# Minibinder edits against a Corynebacterium BFN domain protein

The target was a BFN domain-containing protein from Corynebacterium, possibly a single domain of it. The binder was a helical protein of 63 residues.

Target sequence: MEAVELVGVYSVGPEQYLCALLQRSSNGRCIPVWVPTHEGGELAARLSGWSPIRPRTIDAVVDLIRNSGKTVETIELSSYLEGMFMATVSFADGSELDLRASDALLLALELDHELSVDDLVASQASIYLSPEDAQRFLGAELKVIDPQESVSASGDAQADADFEELMRNLGVDDLDTGDTPDTDGDDGADEAK

Starting binder: MSAKERAIELLKKAEENLEEVSKYAKEAKELSDNEPDPKIKREVSLILFWIAKIEGAYALRKQ

A model of the two together, with the target as the first chain:
Amino acid sequence: MEAVELVGVYSVGPEQYLCALLQRSSNGRCIPVWVPTHEGGELAARLSGWSPIRPRTIDAVVDLIRNSGKTVETIELSSYLEGMFMATVSFADGSELDLRASDALLLALELDHELSVDDLVASQASIYLSPEDAQRFLGAELKVIDPQESVSASGDAQADADFEELMRNLGVDDLDTGDTPDTDGDDGADEAK
Amino acid sequence: MSAKERAIELLKKAEENLEEVSKYAKEAKELSDNEPDPKIKREVSLILFWIAKIEGAYALRKQ
Repeated sequence: MEAVELVGVYSVGPEQYLCALLQRSSNGRCIPVWVPTHEGGELAARLSGWSPIRPRTIDAVVDLIRNSGKTVETIELSSYLEGMFMATVSFADGSELDLRASDALLLALELDHELSVDDLVASQASIYLSPEDAQRFLGAELKVIDPQESVSASGDAQADADFEELMRNLGVDDLDTGDTPDTDGDDGADEAK
Repeated sequence: MSAKERAIELLKKAEENLEEVSKYAKEAKELSDNEPDPKIKREVSLILFWIAKIEGAYALRKQ
């Protein structure tokens, strides 16, 4: 398993789904985790520092973990099949929780715990996005892990222009906007449910 | 054919097409990971991002 960071939650296209974008610490490649608008909106809001006045279910789960004295050992995206992620929380006493990806991301955020991905999941679900493309099309600010690969991917201004035209022709509305600024989770609050 | 029967037929065809796209995407990803030309690598990776979006949207419908 390897560490990933939640870069942010982004709206891409007119659909009612959000992208929770993860970046692998080892090589900078991305894992797009598509989540329902309601769950992604909450994740984005909490990334931006929002907290509910009254506790929600995730807050009760956090309280139960803290009050039980259990130690969270790992929070992992543990399986992937054709767009569907499953997650596993492992405790030091050997017990486990099975979660959907959105809840595992939310739990990792609320516990301030490292998020990990299974090596096979990373192999299957990772894609390369240059830092320039991530910023232009998502408003995401990626870490630059491999400067040589980043320079190579962005070294052709004509290819960049062709991609932007392709994205506009496909009807993706926010390709070049900053409505998902580089602060974590800011734009996820525009839920549609 | 009724509208219901037509809709079921279209959904079945769409699922078959998505399965084929997913097979090609797996192969393209493996080739892209080893591609030395950065322009080609970037173009393939962006297409794979959009395919991942479609797969994710479909998977969410099944949750």

The site on the target combined strand residues (P32, W34, V35, M84), loops (V12–Y17, E82–G83, S126–S130) and helical residues (D133, F137, L138, F163, L166, L170). All structures and binding outcomes here were computational estimates, and none was measured.

Each variant was compared with the parent sequence, the best design up to that point, and its edits were dropped unless noted. Edited positions always belong to the binder. The starting binder had no reliable docked position, so its contacts were unknown.

## The faces of helices 2 and 3

P38→M + F49→A replaced a proline and an aromatic residue in helix 3. Predicted affinity fell. The variant also lacked a dependable pose, leaving no contacts to explain the drop.

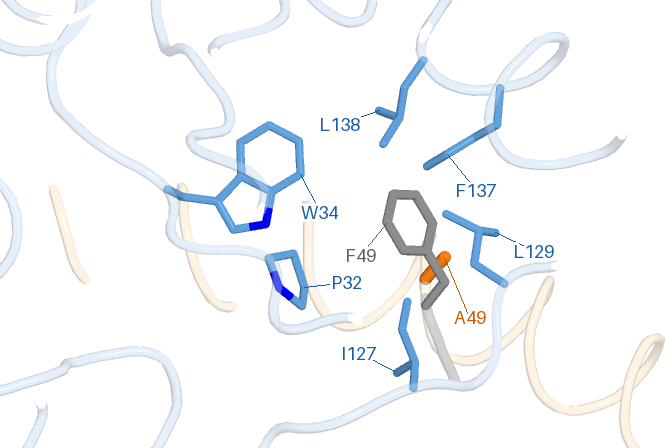
F49→A near target P32, W34, I127 and L138, with the old side chain gray, the new one orange and target residues blue. In every panel, a dashed line is a polar contact in that particular model; only those that persist from model to model count as bonds in the text.

L48→W + E55→R added bulk and reversed a charge on the same helix. Predicted binding was weaker, and placement remained too uncertain to assign a cause.

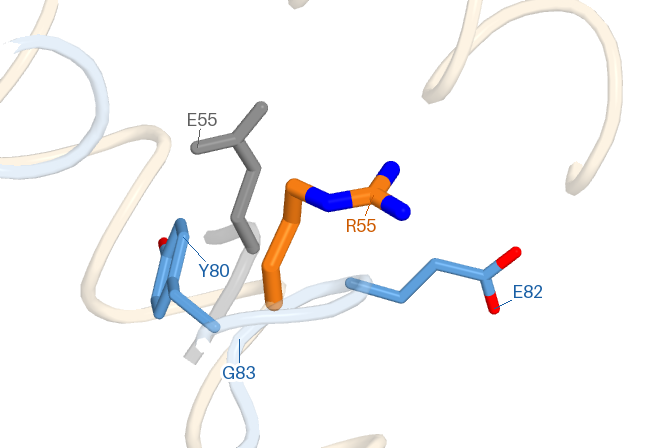
E55→R with target Y80, E82 and G83.

K29→Y + D33→R changed two charged residues in helix 2. This variant had lower predicted affinity and again did not settle on the target.

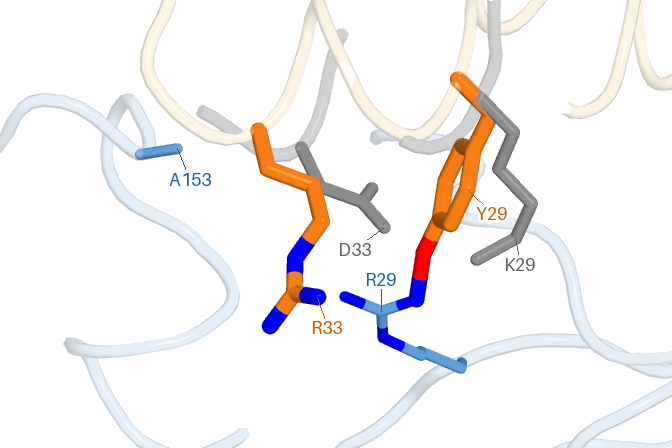
K29→Y + D33→R with target R29 and A153, the old binder laid onto the new pose.

## Helix 3 and the strand around target W34

K53→S + K62→R altered two helix 3 lysines whose contacts were unknown. Predicted affinity rose sharply, and this became the parent sequence. The binder now had a defined pose, with S53 against target W34 and R62 only grazing target E82. A long, charged lysine may have kept the helix from lying against the tryptophan, though the two edits were not separated.

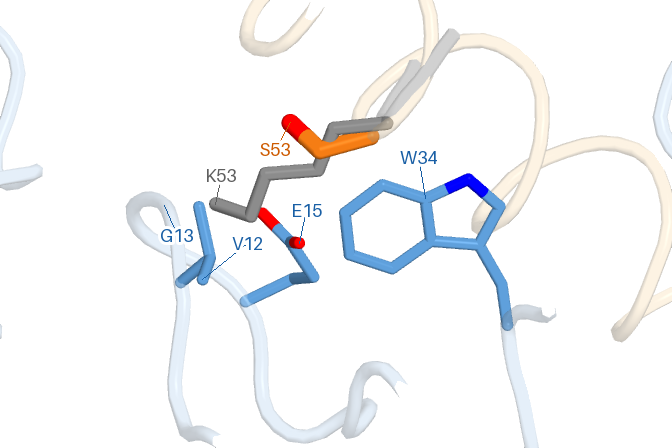
K53→S with target V12, G13, E15 and W34.

L60→E + Q63→N changed the binder's C-terminal end. L60 had packed against target Y17, W34, V35 and P36, while Q63 touched target M84 and hydrogen-bonded to target R100. Predicted affinity was essentially unchanged. E60 lost W34 and formed a salt bridge with R100, but also sat near the like-charged target E39. N63 kept similar contacts. Gains and costs may have cancelled.

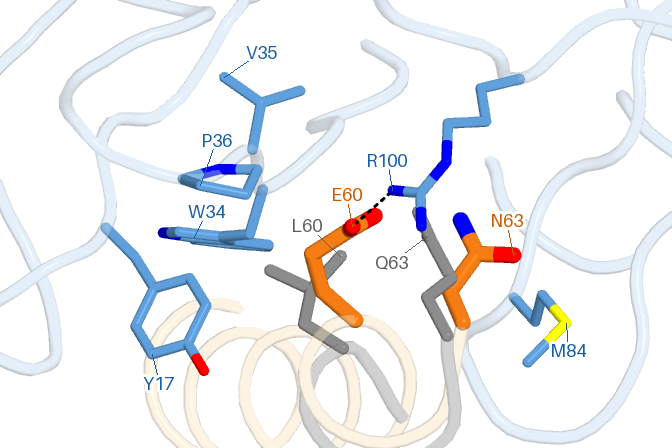
L60→E + Q63→N with target Y17, W34, V35, P36, M84 and R100.

S53→A removed the hydroxyl from the serine resting on target W34. Predicted binding was much stronger, and the edit entered the parent sequence. A53 touched the same tryptophan, so the gain did not come from a new partner. A methyl group probably suited the aromatic surface better than a hydroxyl, which is costly to bury unpaired. Alanine also favors a helix more than serine does.

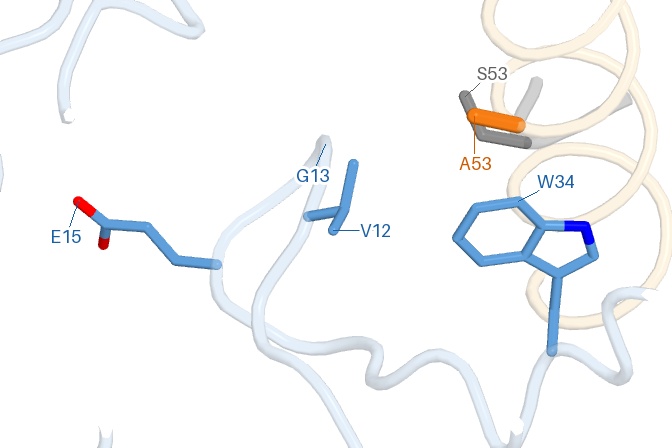
S53→A with target V12, G13, E15 and W34.

F49→L + A52→T came next. F49 had sat among target V12, P32, W34 and L138, and A52 had a backbone hydrogen bond with W34. Predicted affinity fell steeply. L49 exchanged V12 for target I127, while T52 kept the backbone bond and added another hydrogen bond to W34. These contacts did not explain the loss, although a β-branched threonine may fit poorly in a closely packed helix.

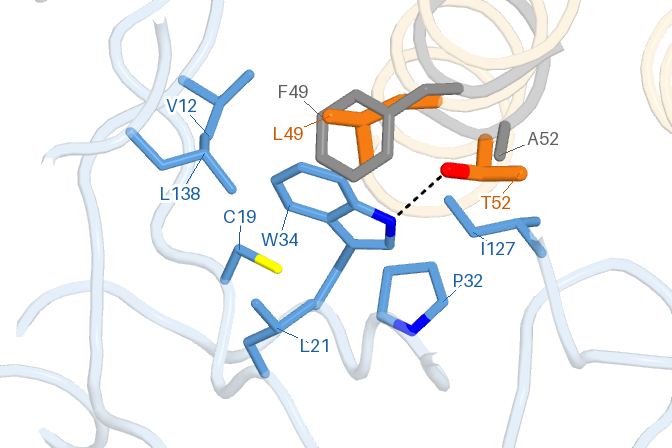
F49→L + A52→T with target V12, P32, W34, I127 and L138.

F49→V + A53→L shrank the residue in that hydrophobic pocket and enlarged the one on target W34. The result was far lower predicted affinity. V49 reached only target I127, L53 spread onto target V12 and Y17, and binder L60 lost Y17. An underfilled pocket, crowding at position 53, or both could have been responsible.

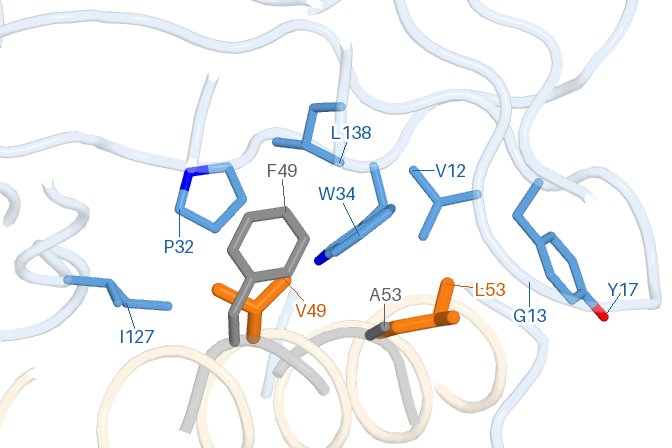
F49→V + A53→L with target V12, Y17, P32, W34, I127 and L138.

A57→I enlarged a helix 3 alanine that lay against target P14 and Y17. Predicted binding was much weaker. I57 touched Y17 and W34 but lost P14, and farther away, binder P38 and W50 lost target V151 and V172. The branched side chain probably disturbed the seating of the helix.

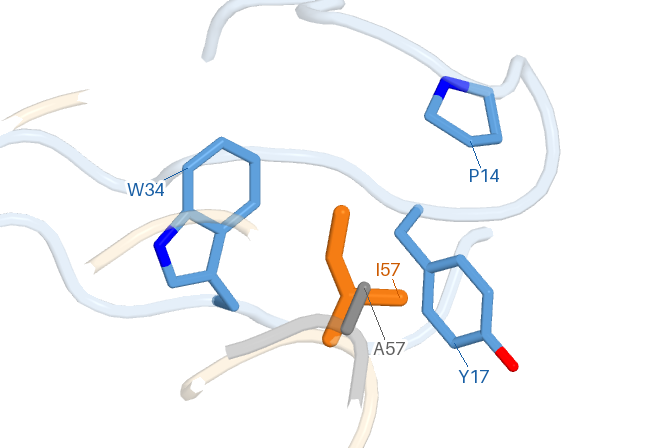
A57→I with target P14, Y17 and W34.

## Charged residues around the rim

K29→D + E43→S changed one residue each in helices 2 and 3. K29 had hydrogen-bonded to the backbone of target S123 and S126 and touched target Q124, whereas E43 only brushed target F163. Predicted affinity dropped a long way. Binder D29 formed a salt bridge with target R29, and S43 had no lasting contact. Aspartate cannot donate hydrogen bonds to backbone carbonyls as lysine can, and the salt bridge may have been a poor substitute. A contribution from S43 could not be excluded.

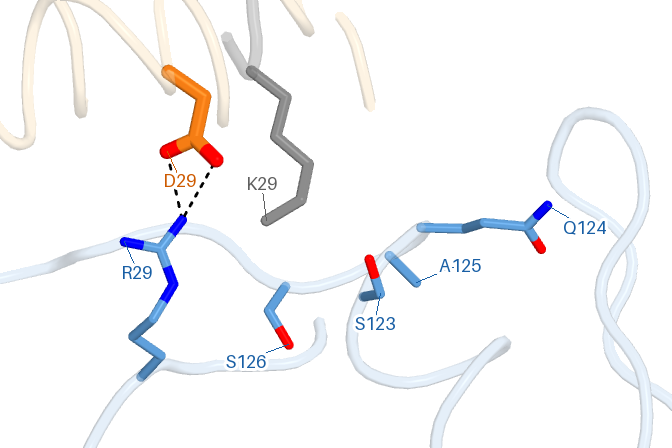
Binder K29→D with target R29 and S123–S126.

E20→N + R61→S replaced a loop glutamate with no persistent target contact and a helix 3 arginine that skimmed target Y17. Predicted binding was far weaker. Neither new residue held a contact, yet the pose shifted, and binder L46 and L48 lost target F163 and I127. The edited residues' own contacts did not account for this shift.

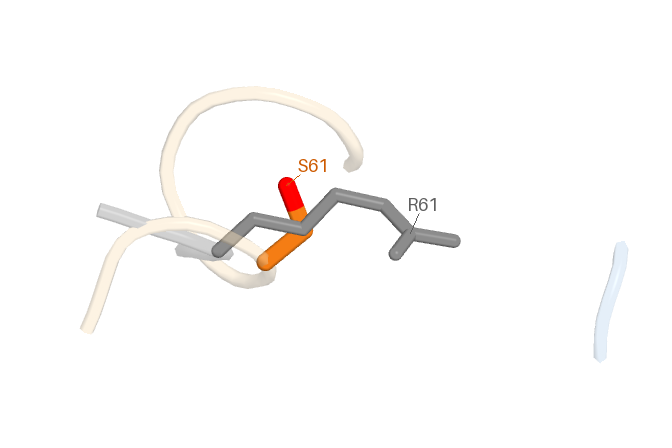
R61→S, with the old binder laid onto the new pose and no target residue close enough to draw.

## Both ends of helix 3 and the hydrophobic center

R42→M + A59→F replaced an arginine salt-bridged to target D133 and D160, and an alanine packed on target G83 and M84. Predicted affinity fell sharply, and the pose became unreliable. Methionine could not pair with the acidic patch, and phenylalanine may have been too large beside G83. Either could explain the loss.

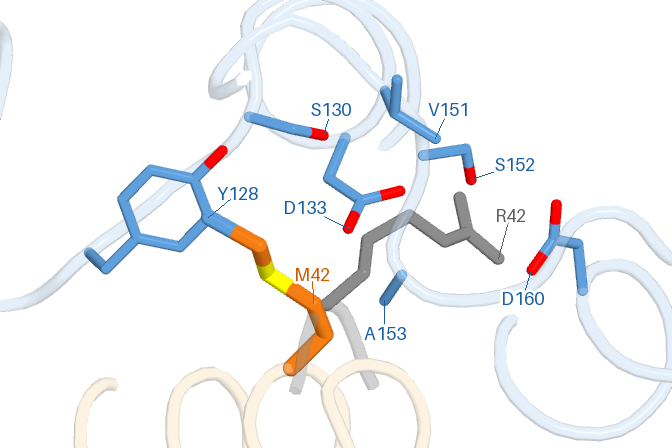
R42→M with target Y128, S130, D133 and D160.

L46→R + L60→W changed two packing leucines. L46 had touched target F137 and F163, and L60 had covered target Y17, W34, V35, P36 and M84. The variant had much lower predicted affinity. R46 stayed on the phenylalanines and gained salt bridges to target D133 and D160. W60 hydrogen-bonded to the W34 backbone and reached target R100 and S102, but lost M84, while binder E55 lost target G83. A charge among the aromatic rings, or displacement by the tryptophan, may have outweighed the new polar bonds.

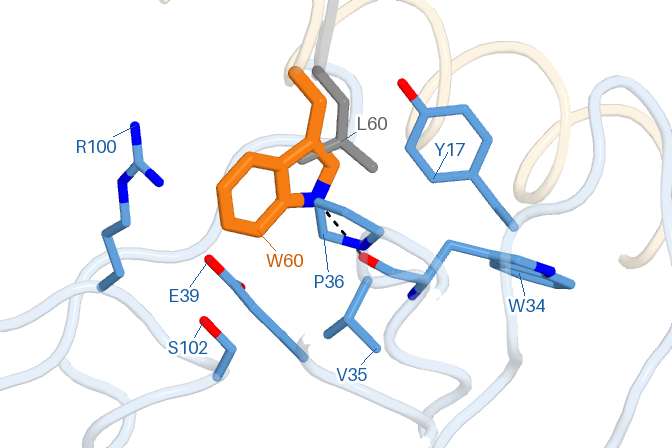
L60→W with target Y17, W34, V35, P36, R100 and S102.

E15→S + F49→R changed a helix 1 glutamate that grazed target L170, and the phenylalanine among target V12, P32, W34 and L138. Predicted binding was far weaker, with no trustworthy pose. Placing a charge in that hydrophobic pocket was the likelier cause, though it was not tested alone.

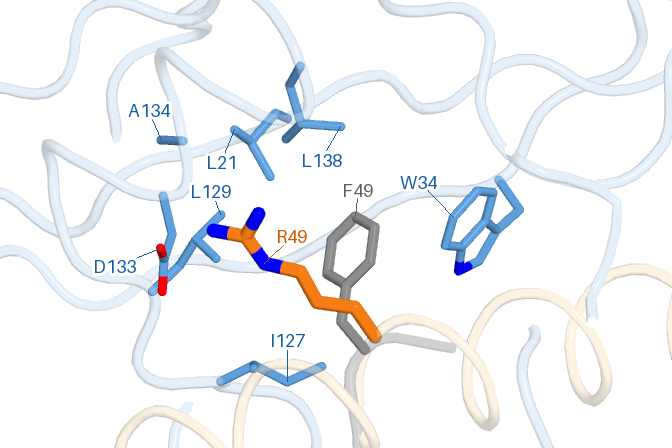
F49→R with target L21, W34, I127 and L138, the variant laid onto the earlier design's pose.

G56→A + L60→I added a methyl group where glycine lightly touched target W34 and G83, and reshaped the leucine spanning target Y17, W34–P36 and M84. Predicted affinity fell heavily, and the binder could no longer be placed with confidence. There may have been no room for a side chain at position 56, or isoleucine's branching may have fitted badly at 60.

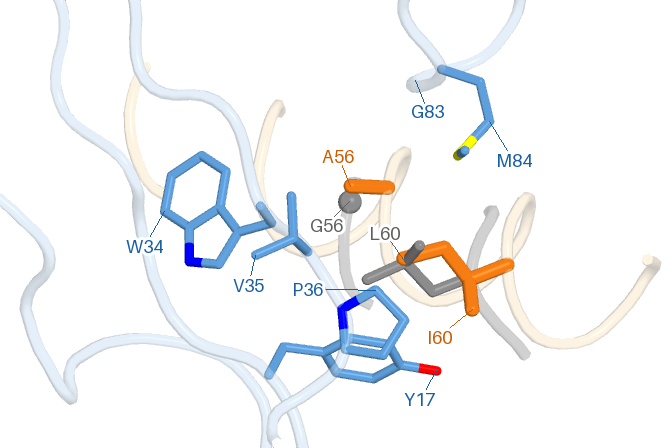
G56→A + L60→I with target Y17, W34, V35, P36, G83 and M84.

## Helix 1, its following loop and position 49

R6→Q + L18→P changed a helix 1 residue and a loop residue, neither in steady contact with the target. Predicted affinity rose, and both edits joined the parent sequence. Q6 and P18 also stayed out of contact, and binder W50 lost target M167, so the interface offered no explanation. Proline might have stiffened the loop, but the edits were not separated.

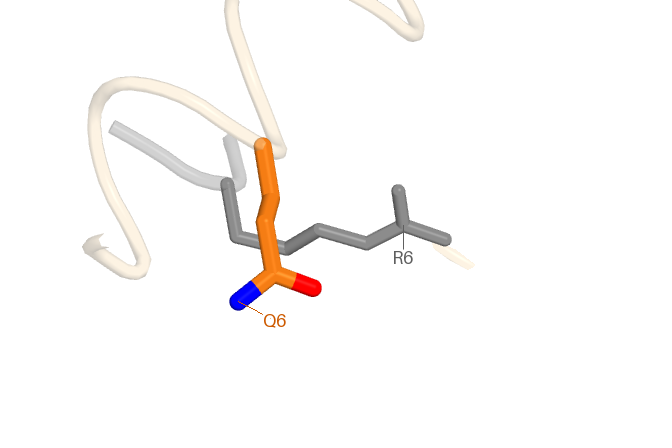
R6→Q, with no target residue close enough to draw.

F49→L, this time alone, replaced the ring packed against target V12, P32, W34, I127 and L138. Predicted affinity held about level. L49 kept P32, W34 and L138, and binder A52 gained packing on W34. The pocket apparently did not require an aromatic ring. This pointed to A52→T as the likelier cause of the earlier paired loss, although the parent sequences differed slightly.

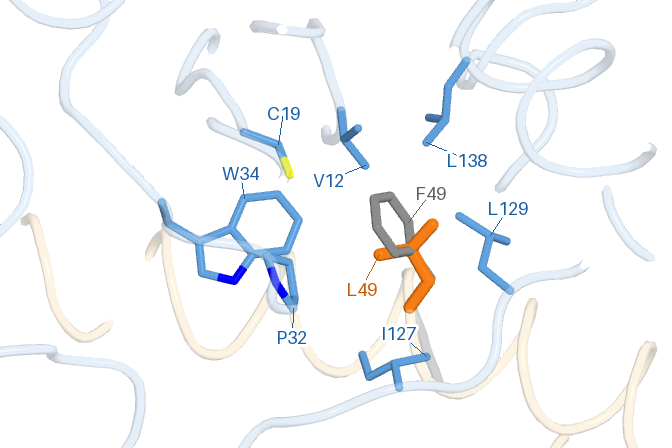
F49→L with target V12, P32, W34, I127 and L138.

## What the target favors

The best design carried R6→Q + L18→P + K53→A + K62→R. It had a confidently modelled interface and far higher predicted affinity than the start.

Final binder: MSAKEQAIELLKKAEENPEEVSKYAKEAKELSDNEPDPKIKREVSLILFWIAAIEGAYALRRQ

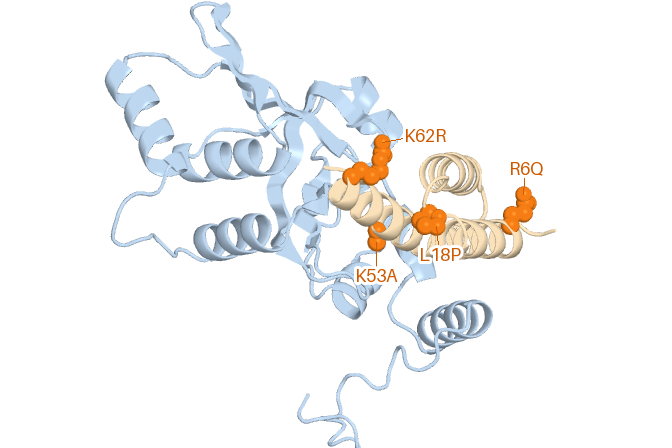
The final complex, with the target pale blue, the binder pale orange and side chains that differ from the start as orange spheres.

The predictions favored binder helix 3 lying close against target W34, with small residues along the contact face. Alanine beat serine at binder position 53 and isoleucine at 57. Evidence for keeping A52, G56 and A59 came only from paired edits, but each enlargement accompanied a large predicted loss.

Larger hydrophobic residues were favored around that small-residue face: phenylalanine or leucine at 49 for the pocket of target P32, W34 and L138, and L46 against target F137 and F163. L60 covered target Y17 and W34–P36, though a variant with glutamate there was tolerated. Binder I8, L11 and I47, none of them edited, packed on target L166 and L170 in the model.

At the rim, the favored designs kept binder K29 on the backbone of target S123 and S126, R42 paired with target D133, and E55 hydrogen-bonded to target Y80 and G83. The predictions argued against bulk on the close-packed face and, less directly, against arginine at 46 or 49. New salt bridges or hydrogen bonds were not enough in themselves to raise predicted affinity.